Reshaping a nanobody's interface with a class GN sortase

The starting design was a nanobody modelled against a class GN sortase from Gammaproteobacteria, its loops spread over a helix and the neighboring strands and loops.

Target sequence: MKKPLRENRKPRLWGGMILGIAMGVAAWQFSQGQEVYIQAWLAHGLLHTAWVRTQASGHHVKPWPGANTWPLARLSVPHLNVDQIVLARAGEGMSAFALGHSDSSVLPGELGNSVLNAPHRDTFFSFLKRLKEGDTLVLESLGSGRWHYQVSLVRVVYRTETYWVQPSLNRRLTLVSCYPCTEGEDGRRFIVIAEEIERMA

Starting nanobody: QVQLQESGGGLVQPGGSLRLSCAASGFPFDDYYLSWVRQAPGEGREWVSTINWDGSQKYYADSVKGRFTIARDNVKNTLYLLMDSLKSDDTAVYYCARLVVGRPGAGYWGQGTQVTVSS

The two are predicted to dock like this:
């Protein structure tokens, strides 16, 4: 009569614990690498939903409870697949996934020079460095209309230069980002100036 | 000058359907979001639906979602609202609007069309 002999399984606690710790560390490292993309995806959804509700309600809409900002415009660059919300002010956390309006400038889409600041998030705002003279930007304003702008200037400037923040008689967008976007402030900025163009009838 | 003129309202029974139209002129129609807003007797204005310039994005209030359909014809410069499964709570004057955020009185509104849902 053959008995099935069960081998005494000595738990390899040391090997099992090492494997468990390694798998735990790998899962934790993977989740850290995904957090920024999950935040960007969530921010994009919340910001665009708030923009839609802004247009629908006729009132400013906070993108989440406790936000100290609200959407003012939607900026797109179709050939670069860019679709960005402009907020009343730039900030930290989830509001750092949107352009920030300089409150000393006219609202986006109004007559005059509207100044928009990119947060220091190079991965998500690097499209500014891909813009060239002649490129078209499309902006949806609080007046429910969309406006077409054409890039007229791309330049690195010192922060002490003021010509790019001056008032304009025409509709103008001035987009501002870091330069360099690396460690070490050196007083420079990357700017893009775009002027309104008329659509063909 | 911006002009918006609604039509197609009327009396229907509960469960019925209507199609509202809004003829627009005086602005580049295909550059604007457009909205439907309604006002029941003795109440404030209630947003119903919004459509972007090419109709690729459509938005609805929770109270009408699944029953109402917004559409636009950029050749005819006309905005539509198809209303199905109408309820007595849908009784209101319906306005076609081009809104200005933060200044509702600065927007452009039609004269409105009456929709009455009654048995």

Numbering runs sequentially along each chain, without an antibody scheme. In the binder's CDR1, Asp30 and Asp31 faced the target's Arg146 and Arg199, while Tyr33 hydrogen-bonded to the target's Arg74 and Glu140. The binder's Trp47 and Tyr59 rested on the helix, and CDR3 lay between the target loops carrying Gly58 and Leu142. All structures and binding effects here were computed and await experimental testing. Each step made replacements in the best design so far, called the parent.

The first step, S35L+V101T, was predicted to be very harmful. Ser35 in CDR1 had only grazed target Gln55, whereas Val101 in CDR3 had nestled among the target's Thr54, Gly58, His59 and Leu142. The variant could not be placed reliably, so neither replacement could be singled out.

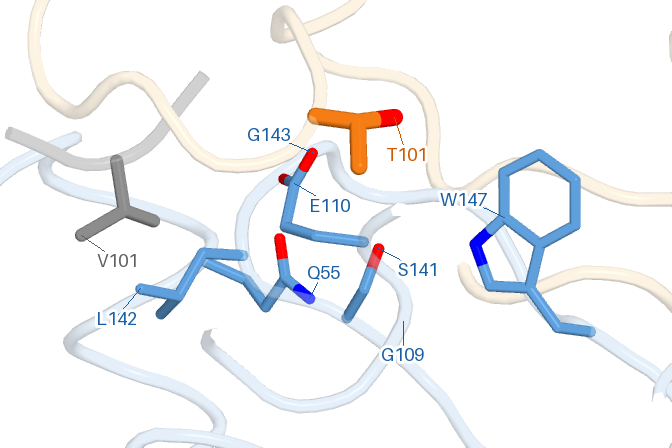
V101T laid onto the parent's pose, with the old side chain in gray, the new one in orange and target residues, including Gln55 and Leu142, in blue. The close-ups each come from a single predicted structure, whose polar contacts are dashed; a bond that most other predictions lack is treated as absent in the text.

W53Y+Q57Y, both in CDR2, left predicted affinity about the same. Tyr53 lay against the target's Glu140 and Arg146 as tryptophan had, suggesting that a smaller ring sufficed. Tyr57, like the glutamine before it, only brushed target Arg74. The parent was kept.

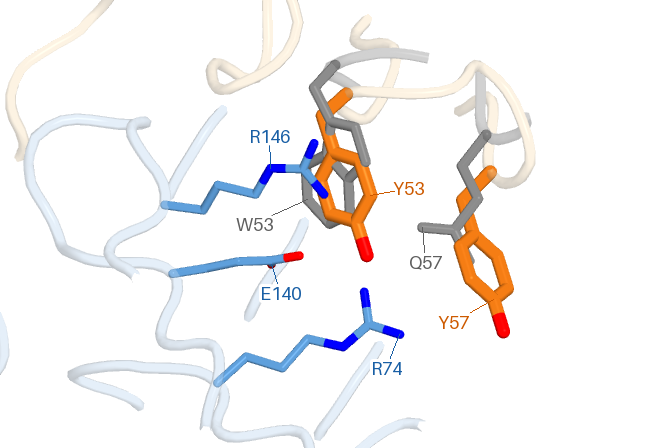
W53Y+Q57Y beside target Arg74, Glu140 and Arg146.

With W53Y+V101Y, predicted affinity fell sharply, and no dependable binding arrangement emerged. Since Tyr53 had just been tolerated, suspicion fell on Tyr101, whose long aromatic side chain may not have fitted valine's place beside target Leu142.

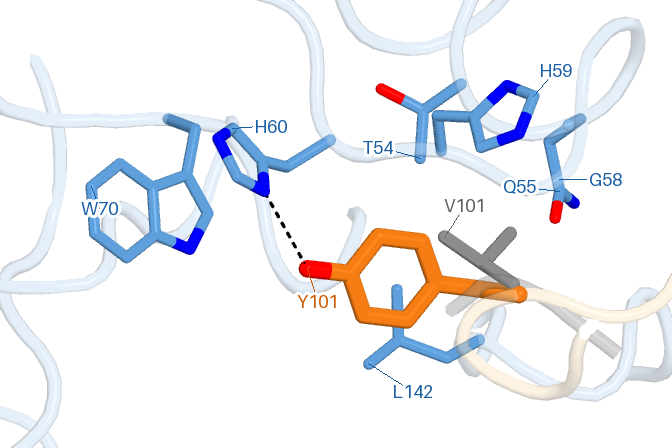
V101Y with target Thr54, His59, Trp70 and Leu142.

D30Y+V101I was computed to be strongly unfavorable. It removed the charge behind Asp30's salt bridge to target Arg199 and enlarged the branched side chain next to target Leu142. Either could have mattered, but the modelled complex was too uncertain to tell.

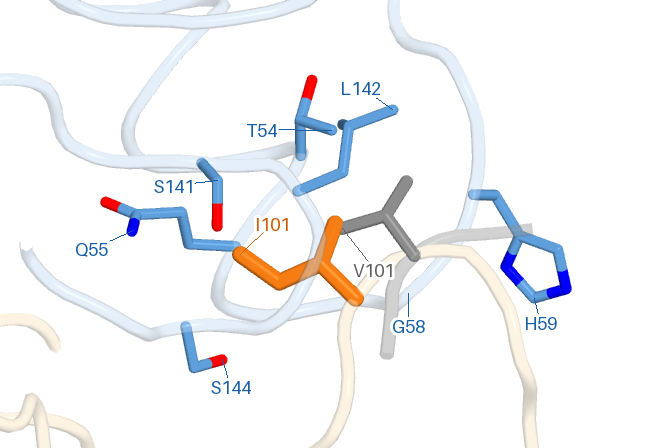
V101I among target Thr54, Gly58, His59 and Leu142.

Next came D31I+Y59F, which was expected to reduce affinity greatly. Asp31 had formed salt bridges with the target's Arg146 and Arg199, and Tyr59 in CDR2 had leaned on target Val52. The variant found no clear placement. Phenylalanine preserves the ring, so a greasy isoleucine beside the arginines seemed the likelier problem.

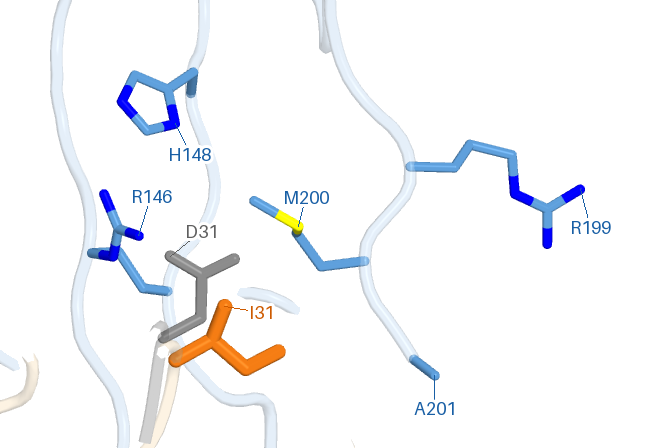
D31I near target Arg146, His148 and Arg199.

D31W+P104S was predicted to do serious harm. Pro104 in CDR3 had made no lasting target contact, while tryptophan put a bulky ring where Asp31 had met the target's arginines. That site may prefer a small polar group, though losing proline could also have loosened CDR3. The new contacts could not be trusted.

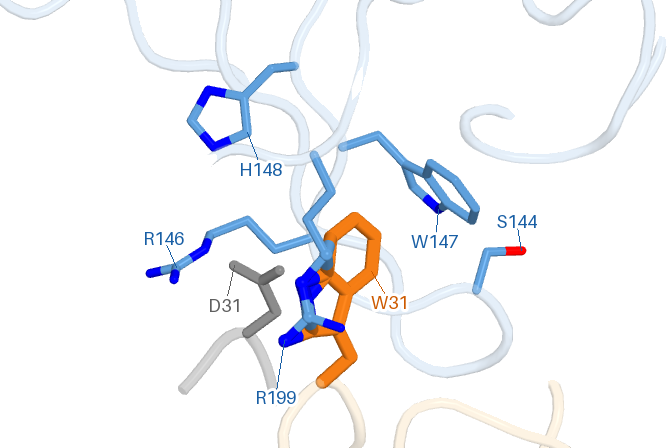
D31W with target Arg146, Trp147 and Arg199.

The CDR1 pair D30Y+Y32G brought a large decrease in predicted affinity and left the binder's position unresolved. Asp30's charge again disappeared from beside target Arg199, along with the Tyr32 ring that had covered the target's Ser144 and Gly145. Glycine may also have made the loop too flexible.

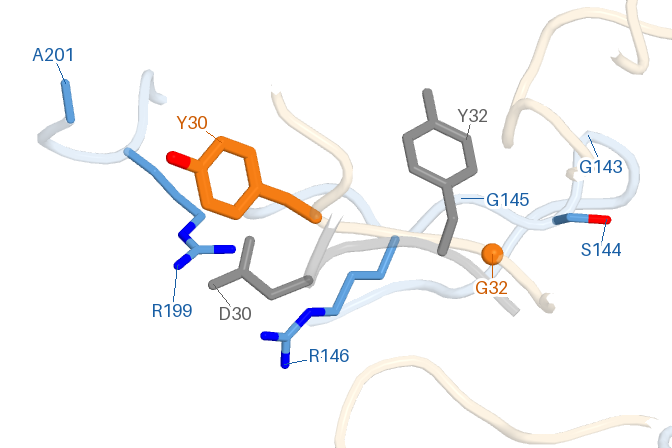
D30Y+Y32G laid onto the parent's pose, near target Ser144, Gly145, Arg146 and Arg199.

Y32F+W53Y was predicted to be helpful and became the new parent. Phe32 still covered the target's Ser144 and Gly145 and also reached its Trp147, while Tyr53 kept tryptophan's contacts. The binder's Tyr33 lost its hydrogen bond to target Glu140. A less polar ring at 32 may have settled better on this surface, although that replacement was not tested alone.

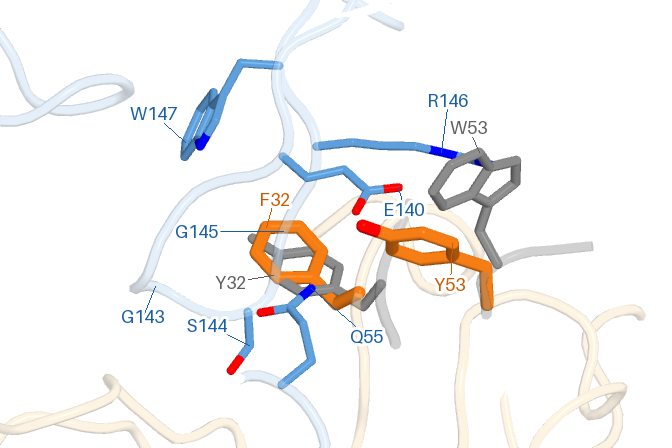
Y32F+W53Y against target Glu140, Ser144, Gly145, Arg146 and Trp147.

V101H+G107F, both in CDR3, was expected to enhance affinity greatly, and both replacements were carried forward. The binder shifted on the target. His101 gave up valine's contacts, including a backbone hydrogen bond with target Leu142, to lie against the target's Gly143 and Ser144 and hydrogen-bond to its Glu110. Phe107 met target Ser57, where glycine had made no stable contact.

Elsewhere, the binder's Tyr33 gained hydrogen bonds to target Arg74 and Glu140 but lost its backbone bond with Ser144. Binder Asp30 lost its salt bridge, and Tyr59 left target Ala56. Histidine can donate a hydrogen bond to a carboxylate and phenylalanine adds contact surface, so both plausibly contributed.

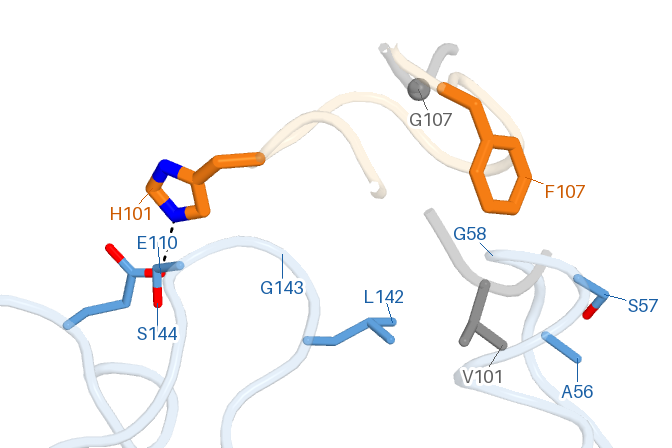
V101H+G107F, with the old binder laid onto the new pose, near target Ser57, Glu110, Gly143 and Ser144.

Against this parent, D31S+R98Y was computed to be highly unfavorable, with no convincing complex. It removed both the Asp31 carboxylate that paired with the target's arginines and CDR3's Arg98, which had hydrogen-bonded to the backbone of target Gly143. The two losses could not be separated.

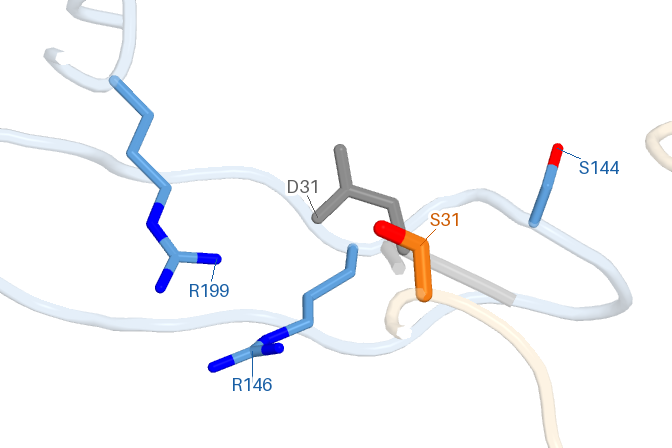
D31S beside target Ser144, Arg146 and Arg199.

For F32S+F107T, predicted affinity dropped steeply. Small polar side chains replaced the rings that had rested on the target's Ser144, Gly145 and Ser57. Lost contact surface was a reasonable explanation, though the variant's placement was too doubtful to confirm it.

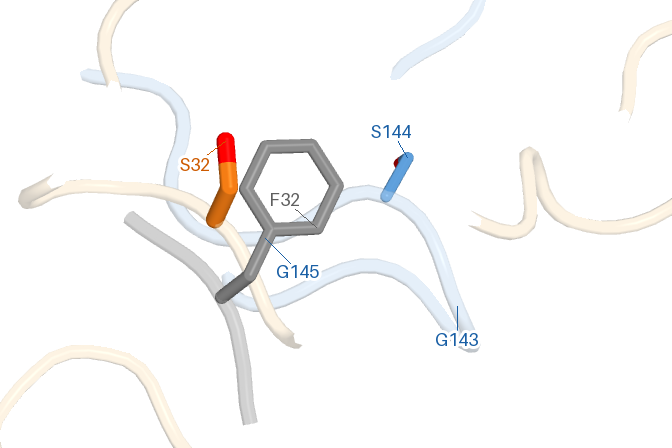
F32S with target Gly143, Ser144 and Gly145.

P28W+Y33D, in CDR1, was predicted to be severely harmful and gave no reliable pose. Pro28 had no regular target partner, but Tyr33 had engaged the target's Gln55, Arg74 and Glu140. Aspartate probably lacked the reach to do the same, and its charge may have repelled that glutamate.

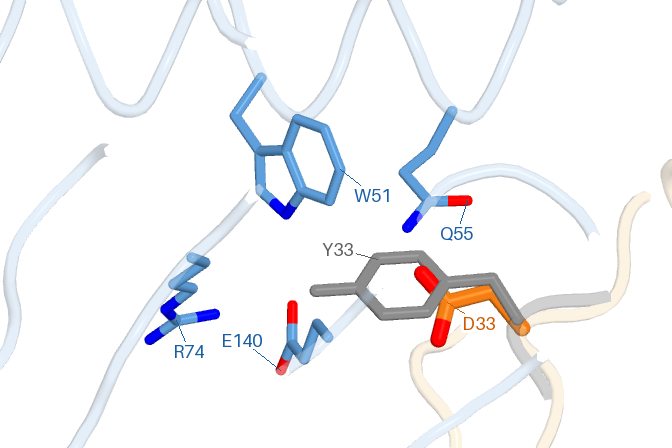
Y33D laid onto the parent's pose, among target Trp51, Gln55, Arg74 and Glu140.

D31N+Y33R was expected to reduce affinity substantially. Asparagine kept Asp31's shape without its charge, while arginine replaced the Tyr33 ring with a positive group near target Arg74. Repulsion and lost aromatic contact were possible causes, but there was no trustworthy structure in which to check them.

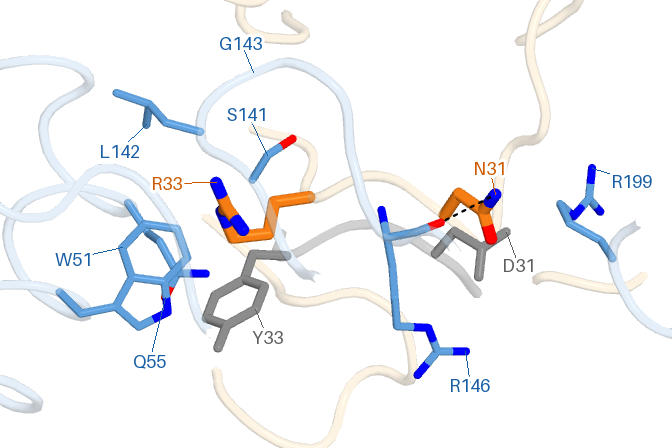
D31N+Y33R with target Trp51, Gln55, Arg146 and Arg199.

Y33P+L99P was computed to be very unfavorable. The binder moved, and Pro33 merely skimmed target Gly145, with tyrosine's hydrogen bonds gone. In CDR3, Leu99 had touched the target's Gln55, Gly58 and Leu142, whereas Pro99 sat on its Gly143 and Ser144. Framework residue Trp47 also left target Ala56. New contacts, including binder Asp31 to target His148, apparently could not compensate.

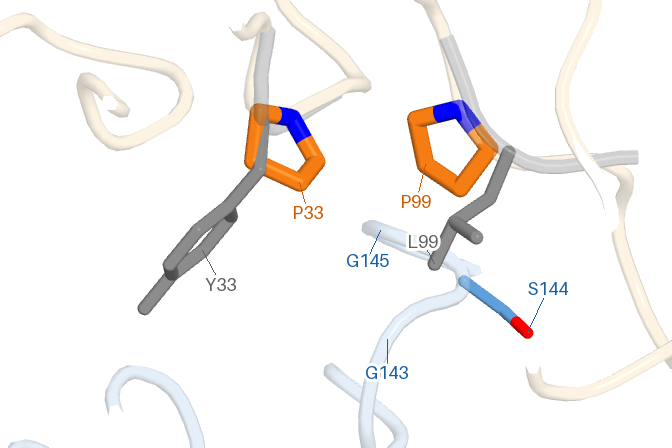
Y33P+L99P, with the old binder laid onto the new pose, beside target Gly143, Ser144 and Gly145.

Y59I+V100H was predicted to be harmless but no improvement, so the parent stayed. Ile59 kept target Val52 and added Arg53, while His100 in CDR3 remained as marginal to target Gly143 as valine had been. The binder's Asp30 regained its salt bridge, but Tyr33 lost its bond to target Arg74. Gains and losses may have cancelled.

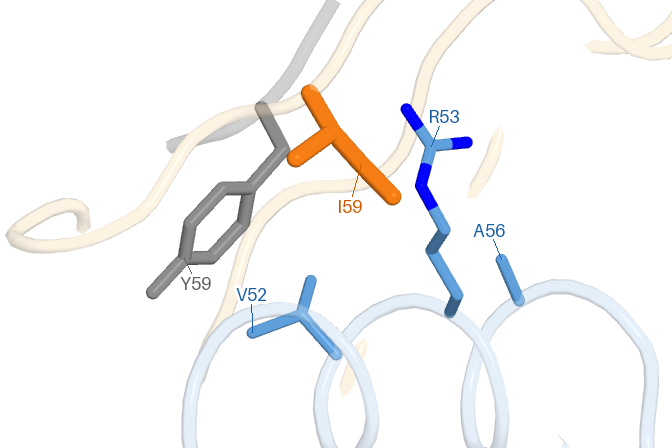
Y59I against target Val52, Arg53 and Ala56.

With D31N+Q57E, predicted affinity increased, and this variant became the parent. Asn31 gave up aspartate's salt bridges but held target Arg146 through backbone and side-chain hydrogen bonds. Glu57 turned glutamine's hydrogen bond with target Arg74 into a salt bridge, which may have outweighed the like charge of nearby target Asp83. Position 31 evidently did not need a charge here, pointing to Y33R as the trouble in D31N+Y33R.

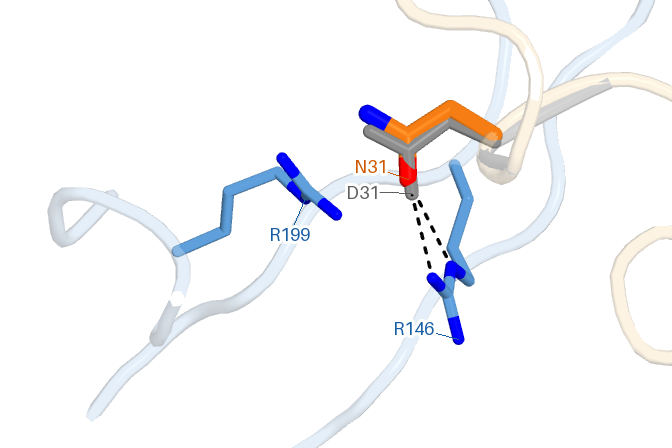
D31N, with the old binder laid onto the new pose, next to target Arg146 and Arg199.

F32T+Y33Q was predicted to be highly harmful, leaving no well-defined complex. Both CDR1 rings were removed, one from the target's Ser144 and Gly145, the other from its Gln55, Arg74 and Glu140. Hydrogen-bonding groups alone seemed a poor substitute for this aromatic pair.

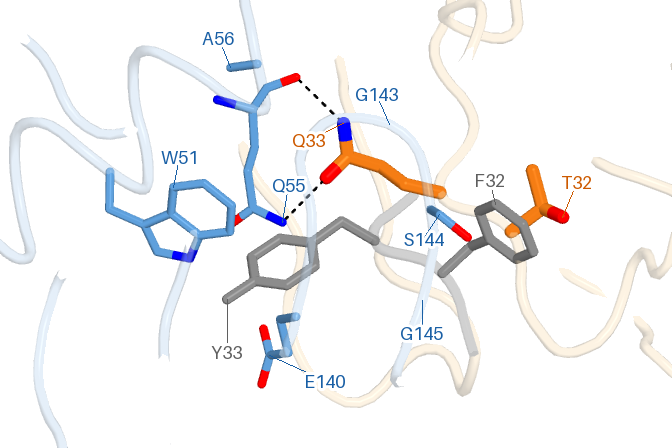
F32T+Y33Q near target Gln55, Glu140, Ser144 and Gly145.

E57W+G105Q was expected to reduce affinity sharply. Trp57 traded the salt bridge with target Arg74 for contact with the target's His44 and His48. In CDR3, Gln105 bonded to target His59 in place of glycine's backbone bond with Gly58. The binder's Tyr33 and His101 also lost their bonds to target Arg74 and Glu110, so the added contacts seemed to come at the cost of better ones.

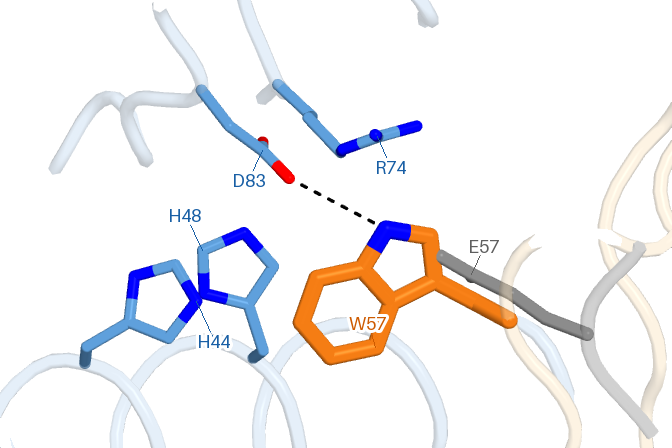
E57W with target His44, His48, Arg74 and Asp83.

The best design overall carried D31N+Y32F+W53Y+Q57E+V101H+G107F. It was computed to be far more favorable than the start, with a confidently modelled interface.

Final nanobody: QVQLQESGGGLVQPGGSLRLSCAASGFPFDNFYLSWVRQAPGEGREWVSTINYDGSEKYYADSVKGRFTIARDNVKNTLYLLMDSLKSDDTAVYYCARLVHGRPGAFYWGQGTQVTVSS

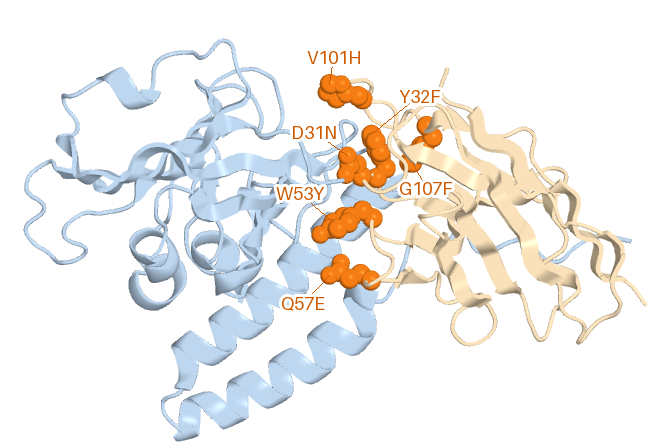
The final complex, with the target in pale blue, the binder in pale orange and the side chains that differ from the start as orange spheres.

Against this target, the predictions favored an aromatic pair in CDR1: phenylalanine at 32 over the target's Ser144 and Gly145, and tyrosine at 33 linking its Arg74 and Glu140. Facing the target's Arg146 and Arg199, they favored aspartate at 30, salt-bridged in the final model, and asparagine or aspartate at 31. In CDR2, either tyrosine or tryptophan served at 53, and glutamate at 57 complemented target Arg74. In CDR3, they favored histidine at 101 reaching target Glu110, together with phenylalanine at 107 on the helix, which the binder's Trp47, Tyr59 and Leu99 also touched.

Binder positions 59 and 100 allowed some variation. The predictions disfavored designs that removed the CDR1 rings, put bulky hydrophobic groups at 30 or 31, introduced prolines at 33 and 99, or enlarged Glu57 and Gly105 together. Because replacements came in pairs, each single-position preference remains an inference.